# Designing a minibinder against a Phytophthora gag domain protein

A tryptophan, broad and aromatic, lay on a helix at the centre of this binding site, with an arginine one turn away and small side chains on its other flank. The target was a retrotransposon gag domain-containing protein from Phytophthora, possibly a single domain of it, and the binder was a 94-residue minibinder.

Target sequence: MRAEAQSAAQASATNTASFAARPTTTKPVKMSVPTFDGKDSDSLVFWVREIEIALSAGQIYDARAQVAFALSNLGGRARAWAMACETATPGYFTSWSFMEQELRSTFLLANVAYRHRSSF

Starting binder: SEADKERKRLKEKYEKRAEELMEENKGKSFEEFRKIIKKLNKEMEKAFAELLEKNGGKLLKEIEDSIIDTKVFFALIPPLFFQQKKKREAAANN

In silico complex, binder last:
Amino acid sequence: MRAEAQSAAQASATNTASFAARPTTTKPVKMSVPTFDGKDSDSLVFWVREIEIALSAGQIYDARAQVAFALSNLGGRARAWAMACETATPGYFTSWSFMEQELRSTFLLANVAYRHRSSF
Amino acid sequence: SEADKERKRLKEKYEKRAEELMEENKGKSFEEFRKIIKKLNKEMEKAFAELLEKNGGKLLKEIEDSIIDTKVFFALIPPLFFQQKKKREAAANN
Repeated sequence: MRAEAQSAAQASATNTASFAARPTTTKPVKMSVPTFDGKDSDSLVFWVREIEIALSAGQIYDARAQVAFALSNLGGRARAWAMACETATPGYFTSWSFMEQELRSTFLLANVAYRHRSSF
Repeated sequence: SEADKERKRLKEKYEKRAEELMEENKGKSFEEFRKIIKKLNKEMEKAFAELLEKNGGKLLKEIEDSIIDTKVFFALIPPLFFQQKKKREAAANN
């Protein structure tokens, strides 16, 4: 169990000696990632990179924690969509990898290469 | 422009079609809703791709924006419909 109650209450004393299983599980306390709101597909690509950087920098390796972090950085219609999926099926996003795949499927244009220059 | 009018018409058509399909299939599971919408999404993207090609690539940005708007609308429909349906049924049944 860990740290939250201990660290907050024990900022000065860290006493509960508790089990000492500790500072190793670091979540980024202040990792700030831009919010993705689902209005622009190009911003998703950059947002995914920012999430990956933040997960690595914060040493967040647990799948549920990774998903929770990414969900907390969604806004607008992207957040509405993600929350609706989670509410309809608890645990819908089983991993960051699956969540990324679903975000790309939902918010990126298919066939970009076809639309790009195929008509010239 | 006429191409822009057709773009708006196409968006409205597919948004309405998604709602009709959800109502027609309201007895189905959430996963079945997702599959129905996924199929409609492929049709919608094809229709917008055809519109883009017929117009020589004109309105590319606007058509891309309409595709994304419609994809997001499609993605929201099944979970929201399913959830609203379950809440109304629970409240009504007591």

All structures and binding outcomes here were computed, and none was measured in an experiment.

The binder's third helix ran past the target's W81, from L109 and R77 at one end to A84 and T87 at the other. Its second helix contributed contacts with the target's Y92, E102 and A110. Each candidate was made by mutating the reference, the best binder so far, and was compared with it.

## The third helix and its neighbours

The first candidate carried Q83R, replacing a glutamine that rested against the target's T87. It outperformed the starting design in silico. The arginine only grazed the target's T87, A88 and T89, but the pose shifted, bringing binder V72 onto target W81 and binder R34 onto target F98. The gain may have come from this reseating. Q83R was carried forward in the new reference.

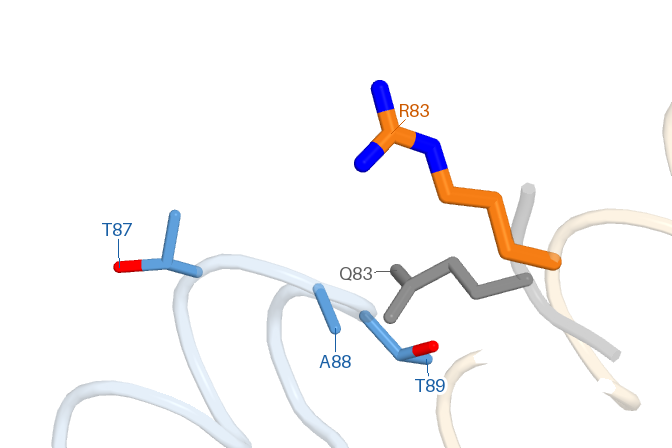
Q83R beside target T87, A88 and T89, with the old binder overlaid on the new pose, the old side chain gray, the new one orange and target residues blue. These views use one predicted model apiece and draw its polar contacts as dashes; only those that persist from model to model count as bonds in the text.

L76V shortened a third-helix leucine that lay against the target's W81, A84 and C85. The mutation was predicted to be harmful. Valine reached only A84, and as the binder moved, its K71 lost a hydrogen bond to the backbone of target L108. With the surrounding side chains unchanged, valine probably left this hydrophobic patch underfilled.

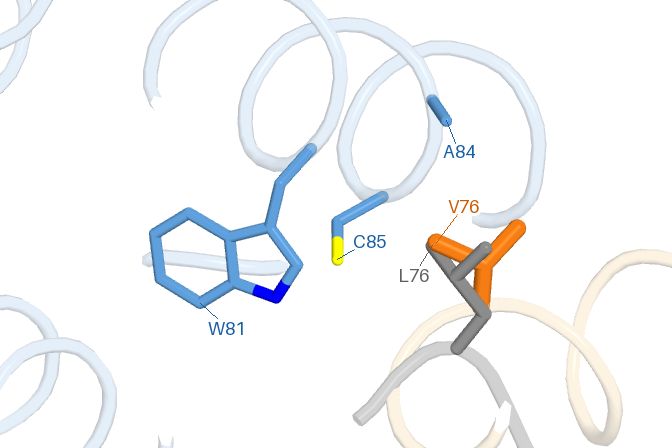
L76V with target W81, A84 and C85.

A49M+L80I changed a second-helix alanine touching target V112 and a third-helix leucine touching target A88. This candidate ranked worse. In a shifted pose, methionine met target N111 instead, while isoleucine had no lasting contact. Either mutation could have been responsible.

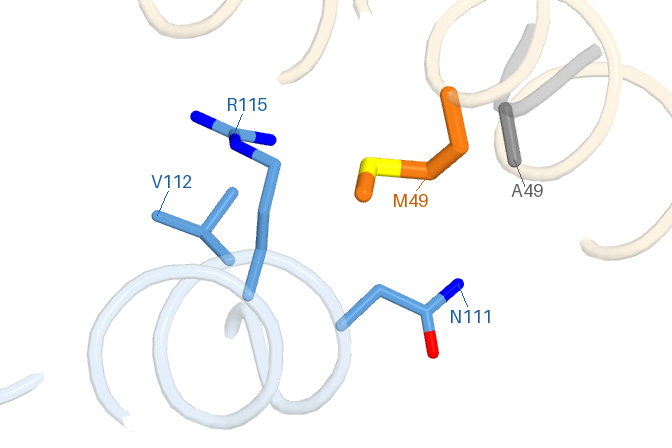
A49M with target N111, V112 and R115.

R34I+A49M paired the same alanine mutation with replacement of a second-helix arginine, which lay on target F98 and formed a salt bridge with target E102. The pair underperformed in silico. The binder adopted a different pose, with isoleucine off the target and methionine just brushing N111. Isoleucine cannot pair with a carboxylate, a plausible cost, although A49M may have contributed.

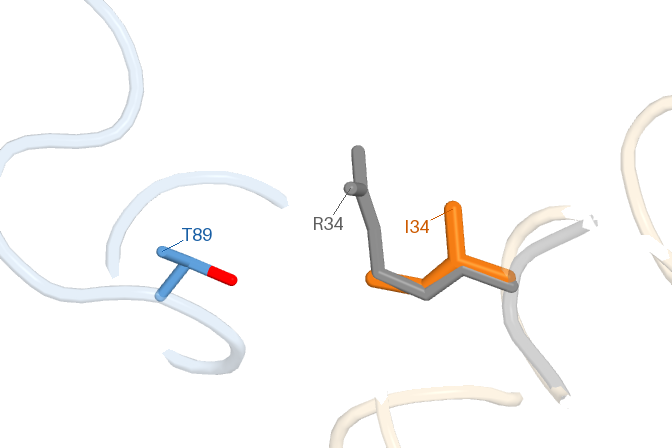
R34I with target T89, the old binder overlaid on the new pose.

E64Q+P79L altered both ends of the third helix's contact strip. Binder E64 had touched target L109 and paired with R117, while binder P79 sat against target C85 and Y92 and made a backbone hydrogen bond to T89. The combination was predicted to be harmless, ranking about level, and was not retained. Glutamine kept L109 without the salt bridge, and leucine covered C85, A88 and Y92. Both sites seemed to tolerate these replacements, unless a gain masked a loss.

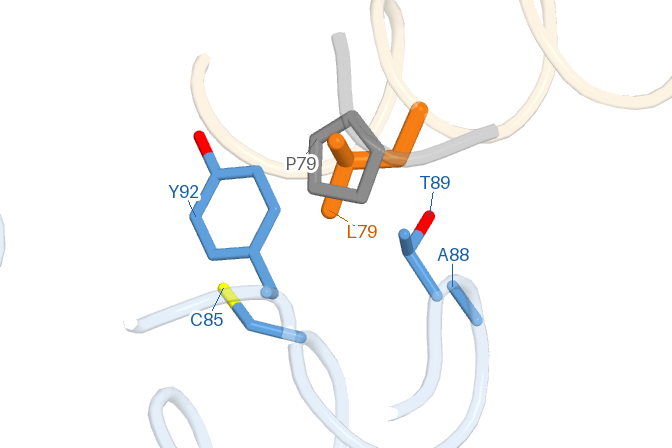
P79L with target C85, A88, T89 and Y92.

V72F+P79R replaced that proline along with the valine nestled among the target's W81, T106 and F107. It was predicted to diminish binding severely. No reliable pose emerged, so there were no new contacts to interpret. A rigid ring may have crowded the valine's site, or a charge may have suited the proline's largely nonpolar surroundings poorly.

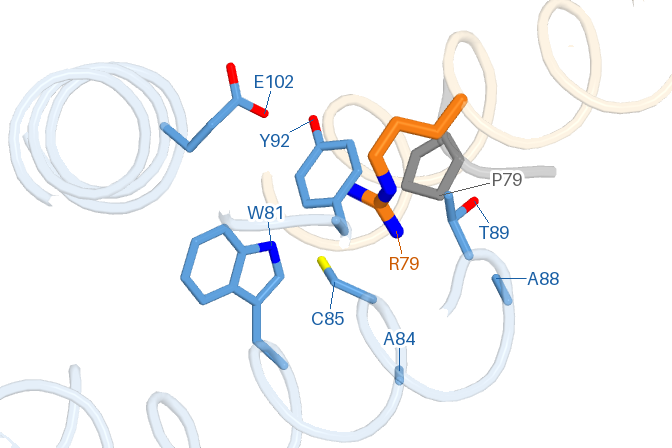
P79R with target W81, A84, C85, A88, T89, Y92 and E102.

## Polar contacts and the interface margins

D69Q neutralized a third-helix aspartate that formed a salt bridge with target R77. The candidate ranked far worse. Glutamine scarcely reached the arginine, the pose shifted, and binder L80 left target A88. Because the mutation stood alone, it suggested that a negative charge opposite R77 helped hold the helix in place.

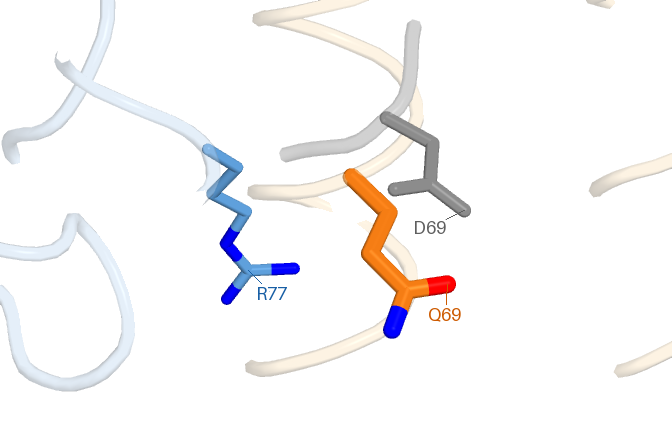
D69Q with target R77.

N55H changed a second-helix asparagine that had no persistent contact with the target. It was predicted to diminish binding. Histidine made no steady contact either, and although the pose moved, the contacts did not explain the result.

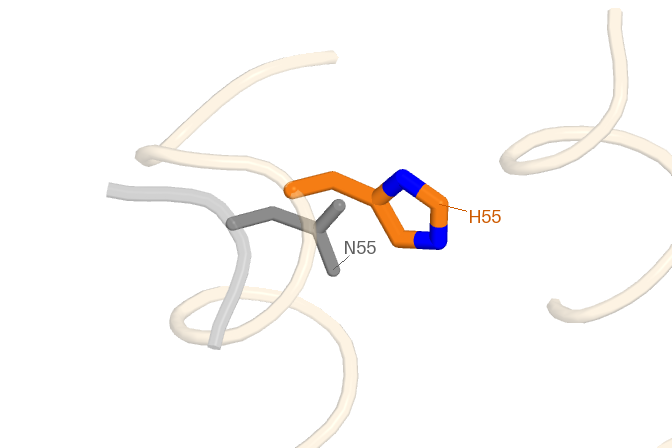
N55H, with no target residue near enough to be drawn.

E64A+I68T trimmed the third-helix glutamate touching target L109 and R117, and the isoleucine lying against target R77 and L109. The candidate underperformed by a wide margin in silico. Alanine barely reached L109, and threonine only skimmed the target's G38, R77 and L109. Since E64Q had given up the salt bridge in a candidate that ranked level, lost nonpolar cover on L109 was the likelier cause.

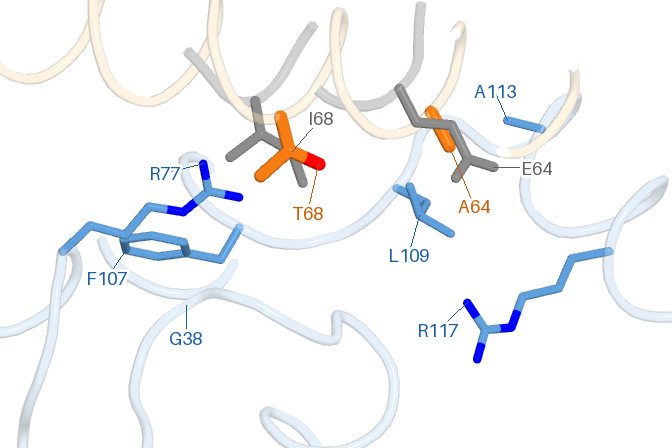
E64A+I68T with target G38, R77, F107, L109, A113 and R117.

E64F+L76V put an aromatic ring in place of the same glutamate and shortened the leucine on target W81, A84 and C85. The prediction was that this would be very harmful. Phenylalanine kept L109 but could not pair with R117, valine touched only A84, and binder K71 again lost its bond to target L108. The drop was larger than with L76V alone, suggesting that the ring added a cost.

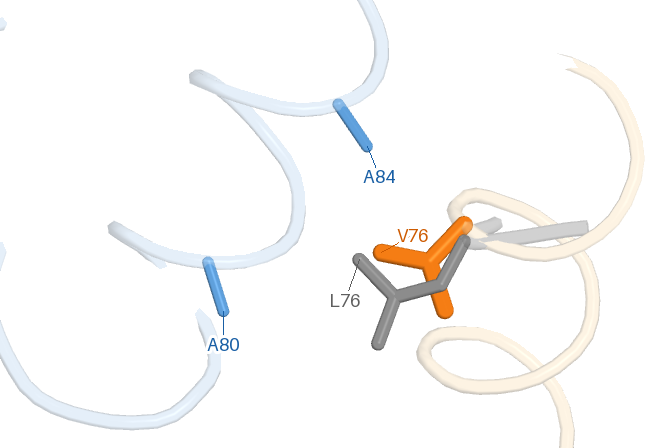
L76V with target A80 and A84, the old binder overlaid on the new pose.

R34G removed the side chain that engaged target F98 and E102. It ranked much worse. Glycine made no stable contact and the binder shifted. Losing the partner for E102 probably mattered, and glycine may also have loosened the second helix.

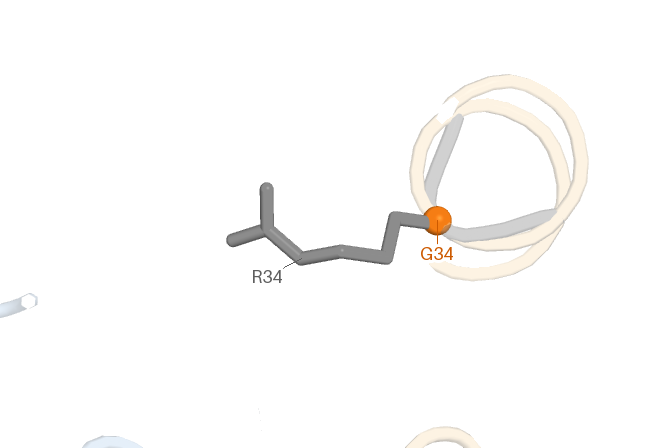
R34G, with the old binder overlaid on the new pose and no target residue near enough to be drawn.

K71D reversed the charge of a third-helix lysine that touched target T106 and donated hydrogen bonds to the backbone of S105 and L108. This was predicted to diminish binding drastically. The complex could no longer be placed with confidence. Lysine had probably capped the carbonyl oxygens at the end of a target helix, which a short, negative aspartate would repel.

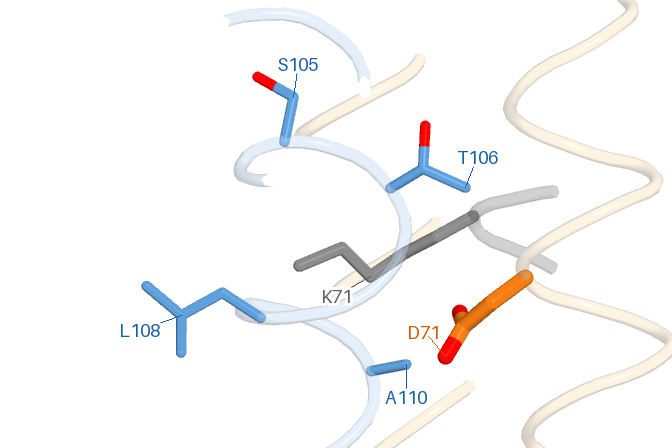
K71D with target S105, T106, L108 and A110.

R34H+L52I changed two second-helix residues, the arginine on target F98 and E102 and a leucine that grazed target V112. The pair was predicted to boost binding. Histidine hydrogen-bonded to E102, while isoleucine lightly touched V112 and H116. Elsewhere, binder K38 engaged target E102 and S105, and binder E53 paired with target R115. Unlike isoleucine or glycine at position 34, histidine preserved a polar link to E102, which may explain why it was accommodated. Neither mutation could be credited alone, and both entered the reference.

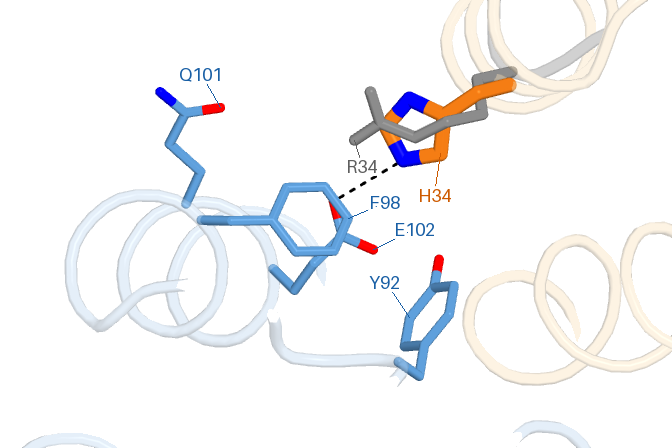
R34H with target Y92, F98, Q101 and E102.

## The hydrophobic centre and the loops

L60E+V72M changed a binder loop leucine with no regular target contact and the valine among target W81, T106 and F107. This candidate ranked far worse. In a different pose, glutamate remained off the target, and methionine lay against target G38, R77 and F107, away from W81. The new charge may have disturbed the binder's own loop, though its effect was not isolated.

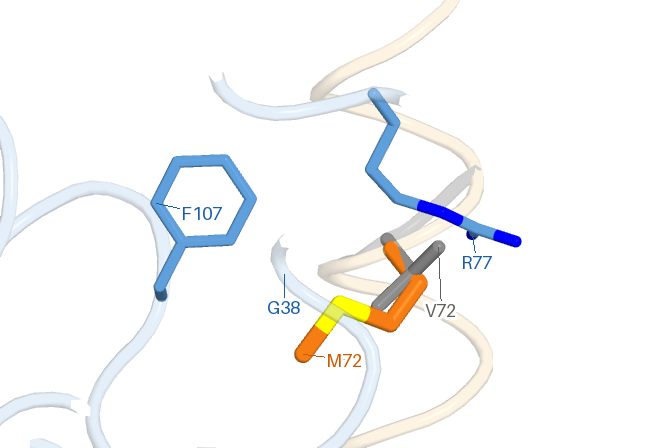
V72M with target G38, R77 and F107, the old binder overlaid on the new pose.

K38R+V72M combined the same valine mutation with replacement of the second-helix lysine bonded to target E102 and S105. It underperformed in silico. Methionine kept the valine's partners and added R77, but arginine only brushed the target's Q101, E102 and S105, and binder E53 lost its salt bridge to target R115. The weakened polar contacts may have outweighed any extra packing.

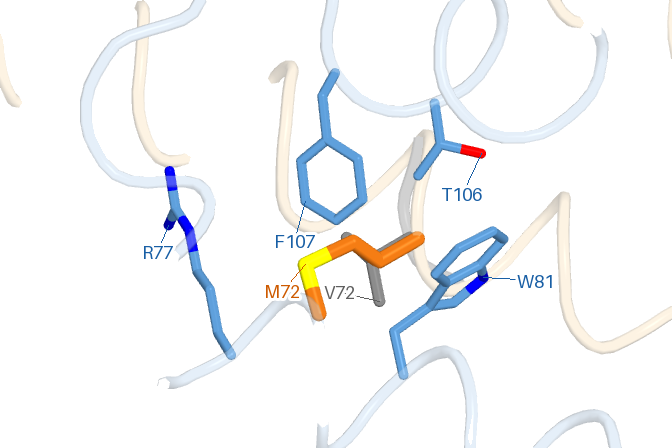
V72M with target R77, W81, T106 and F107.

L59Y+I68L replaced a loop leucine resting on target H116 and the third-helix isoleucine against target F107 and L109. These mutations were predicted to be harmful. Tyrosine found no steady partner, and leucine traded L109 for target K39 and D40 while keeping F107. As the pose shifted, binder H34 and K38 both lost their bonds to target E102. As with I68T, poorer cover of L109 was a possible cause.

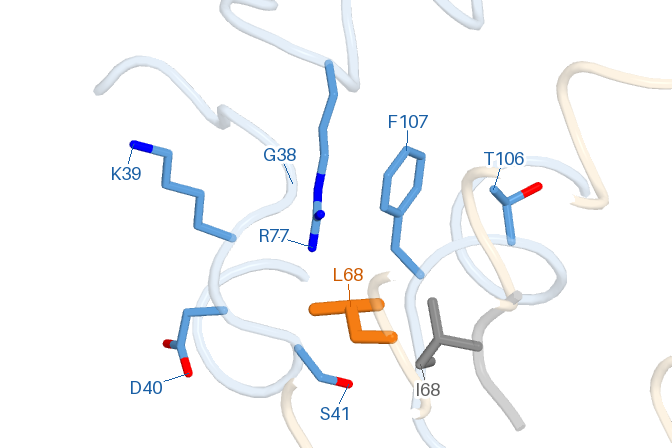
I68L with target G38, K39, D40, S41, R77, T106 and F107.

V72M+L76V lengthened the valine on target W81, T106 and F107 and shortened the leucine one turn away, which in this reference touched target A84 and C85. The candidate outperformed the reference in silico. Methionine spanned R77, W81, T106 and F107, while valine kept A84. Binder I52 also gained target Y114, and the backbone of binder G56 bonded to target R115. Each mutation had previously appeared only in candidates that ranked worse, so the larger and smaller side chains may have complemented each other, although L76V had then been tested on an earlier reference. Both were carried forward.

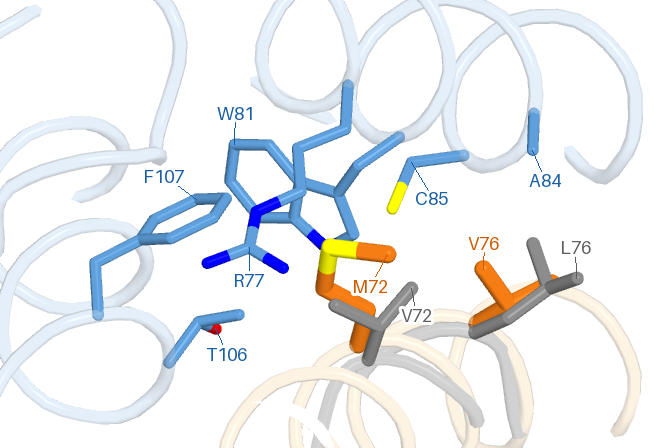
V72M+L76V with target R77, W81, A84, C85, T106 and F107.

A49G removed the second-helix methyl group that now rested on target A113. It was predicted to be harmless, ranking about the same, and the reference stood. Glycine hardly touched A113, but binder K42 and E45 made new contacts with target N111, perhaps offsetting a small loss.

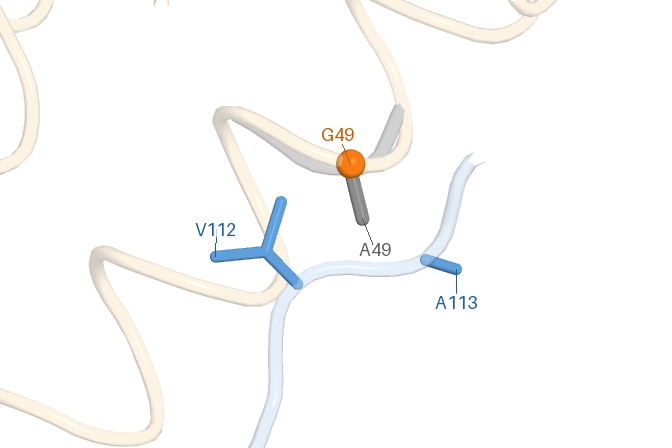
A49G with target V112 and A113.

## What the site favors

The best design carried R34H+L52I+V72M+L76V+Q83R. It ranked far better than the start, and its interface was predicted with confidence.

Final binder: SEADKERKRLKEKYEKRAEELMEENKGKSFEEFHKIIKKLNKEMEKAFAELIEKNGGKLLKEIEDSIIDTKMFFAVIPPLFFRQKKKREAAANN

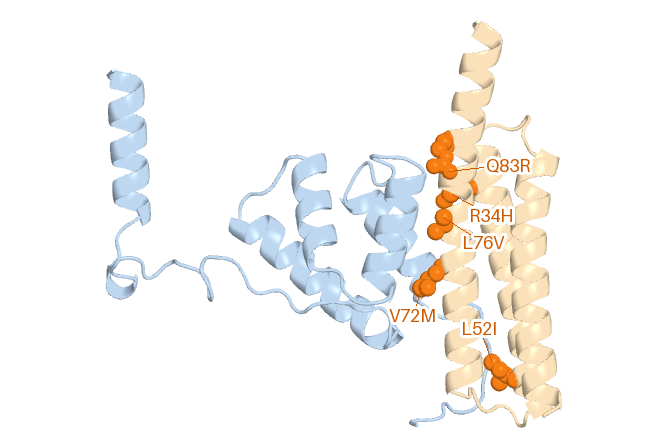
The whole final complex, with the target pale blue, the binder pale orange and side chains that differ from the start shown as orange spheres.

The predictions favored a hydrophobic strip along the third helix, secured by polar contacts. Its clearest requirements, each tested alone, were an acidic residue at binder position 69 opposite target R77 and a lysine at 71 reaching the backbone of target S105 and L108. Within the strip, isoleucine at 68 covered target F107 and L109. Methionine at 72 with valine at 76 suited the surface around target W81 and A84, but was favored only as a pair.

Toward the edges, the predictions favored a hydrogen-bonding side chain at binder position 34 facing target E102, a nonpolar residue at 79 against target C85 and Y92, and arginine over glutamine at 83. In the final model, the binder's loop from G56 to L59 also lay along target Y114 to S118, largely through backbone hydrogen bonds.

The predictions argued for avoiding loss of charge at 69, charge reversal at 71, glycine at 34 and shortening of 76 without a change at 72. With less certainty, because they came in pairs, they also disfavored threonine or leucine at 68, methionine at 49, phenylalanine at 64 or 72 and arginine at 79.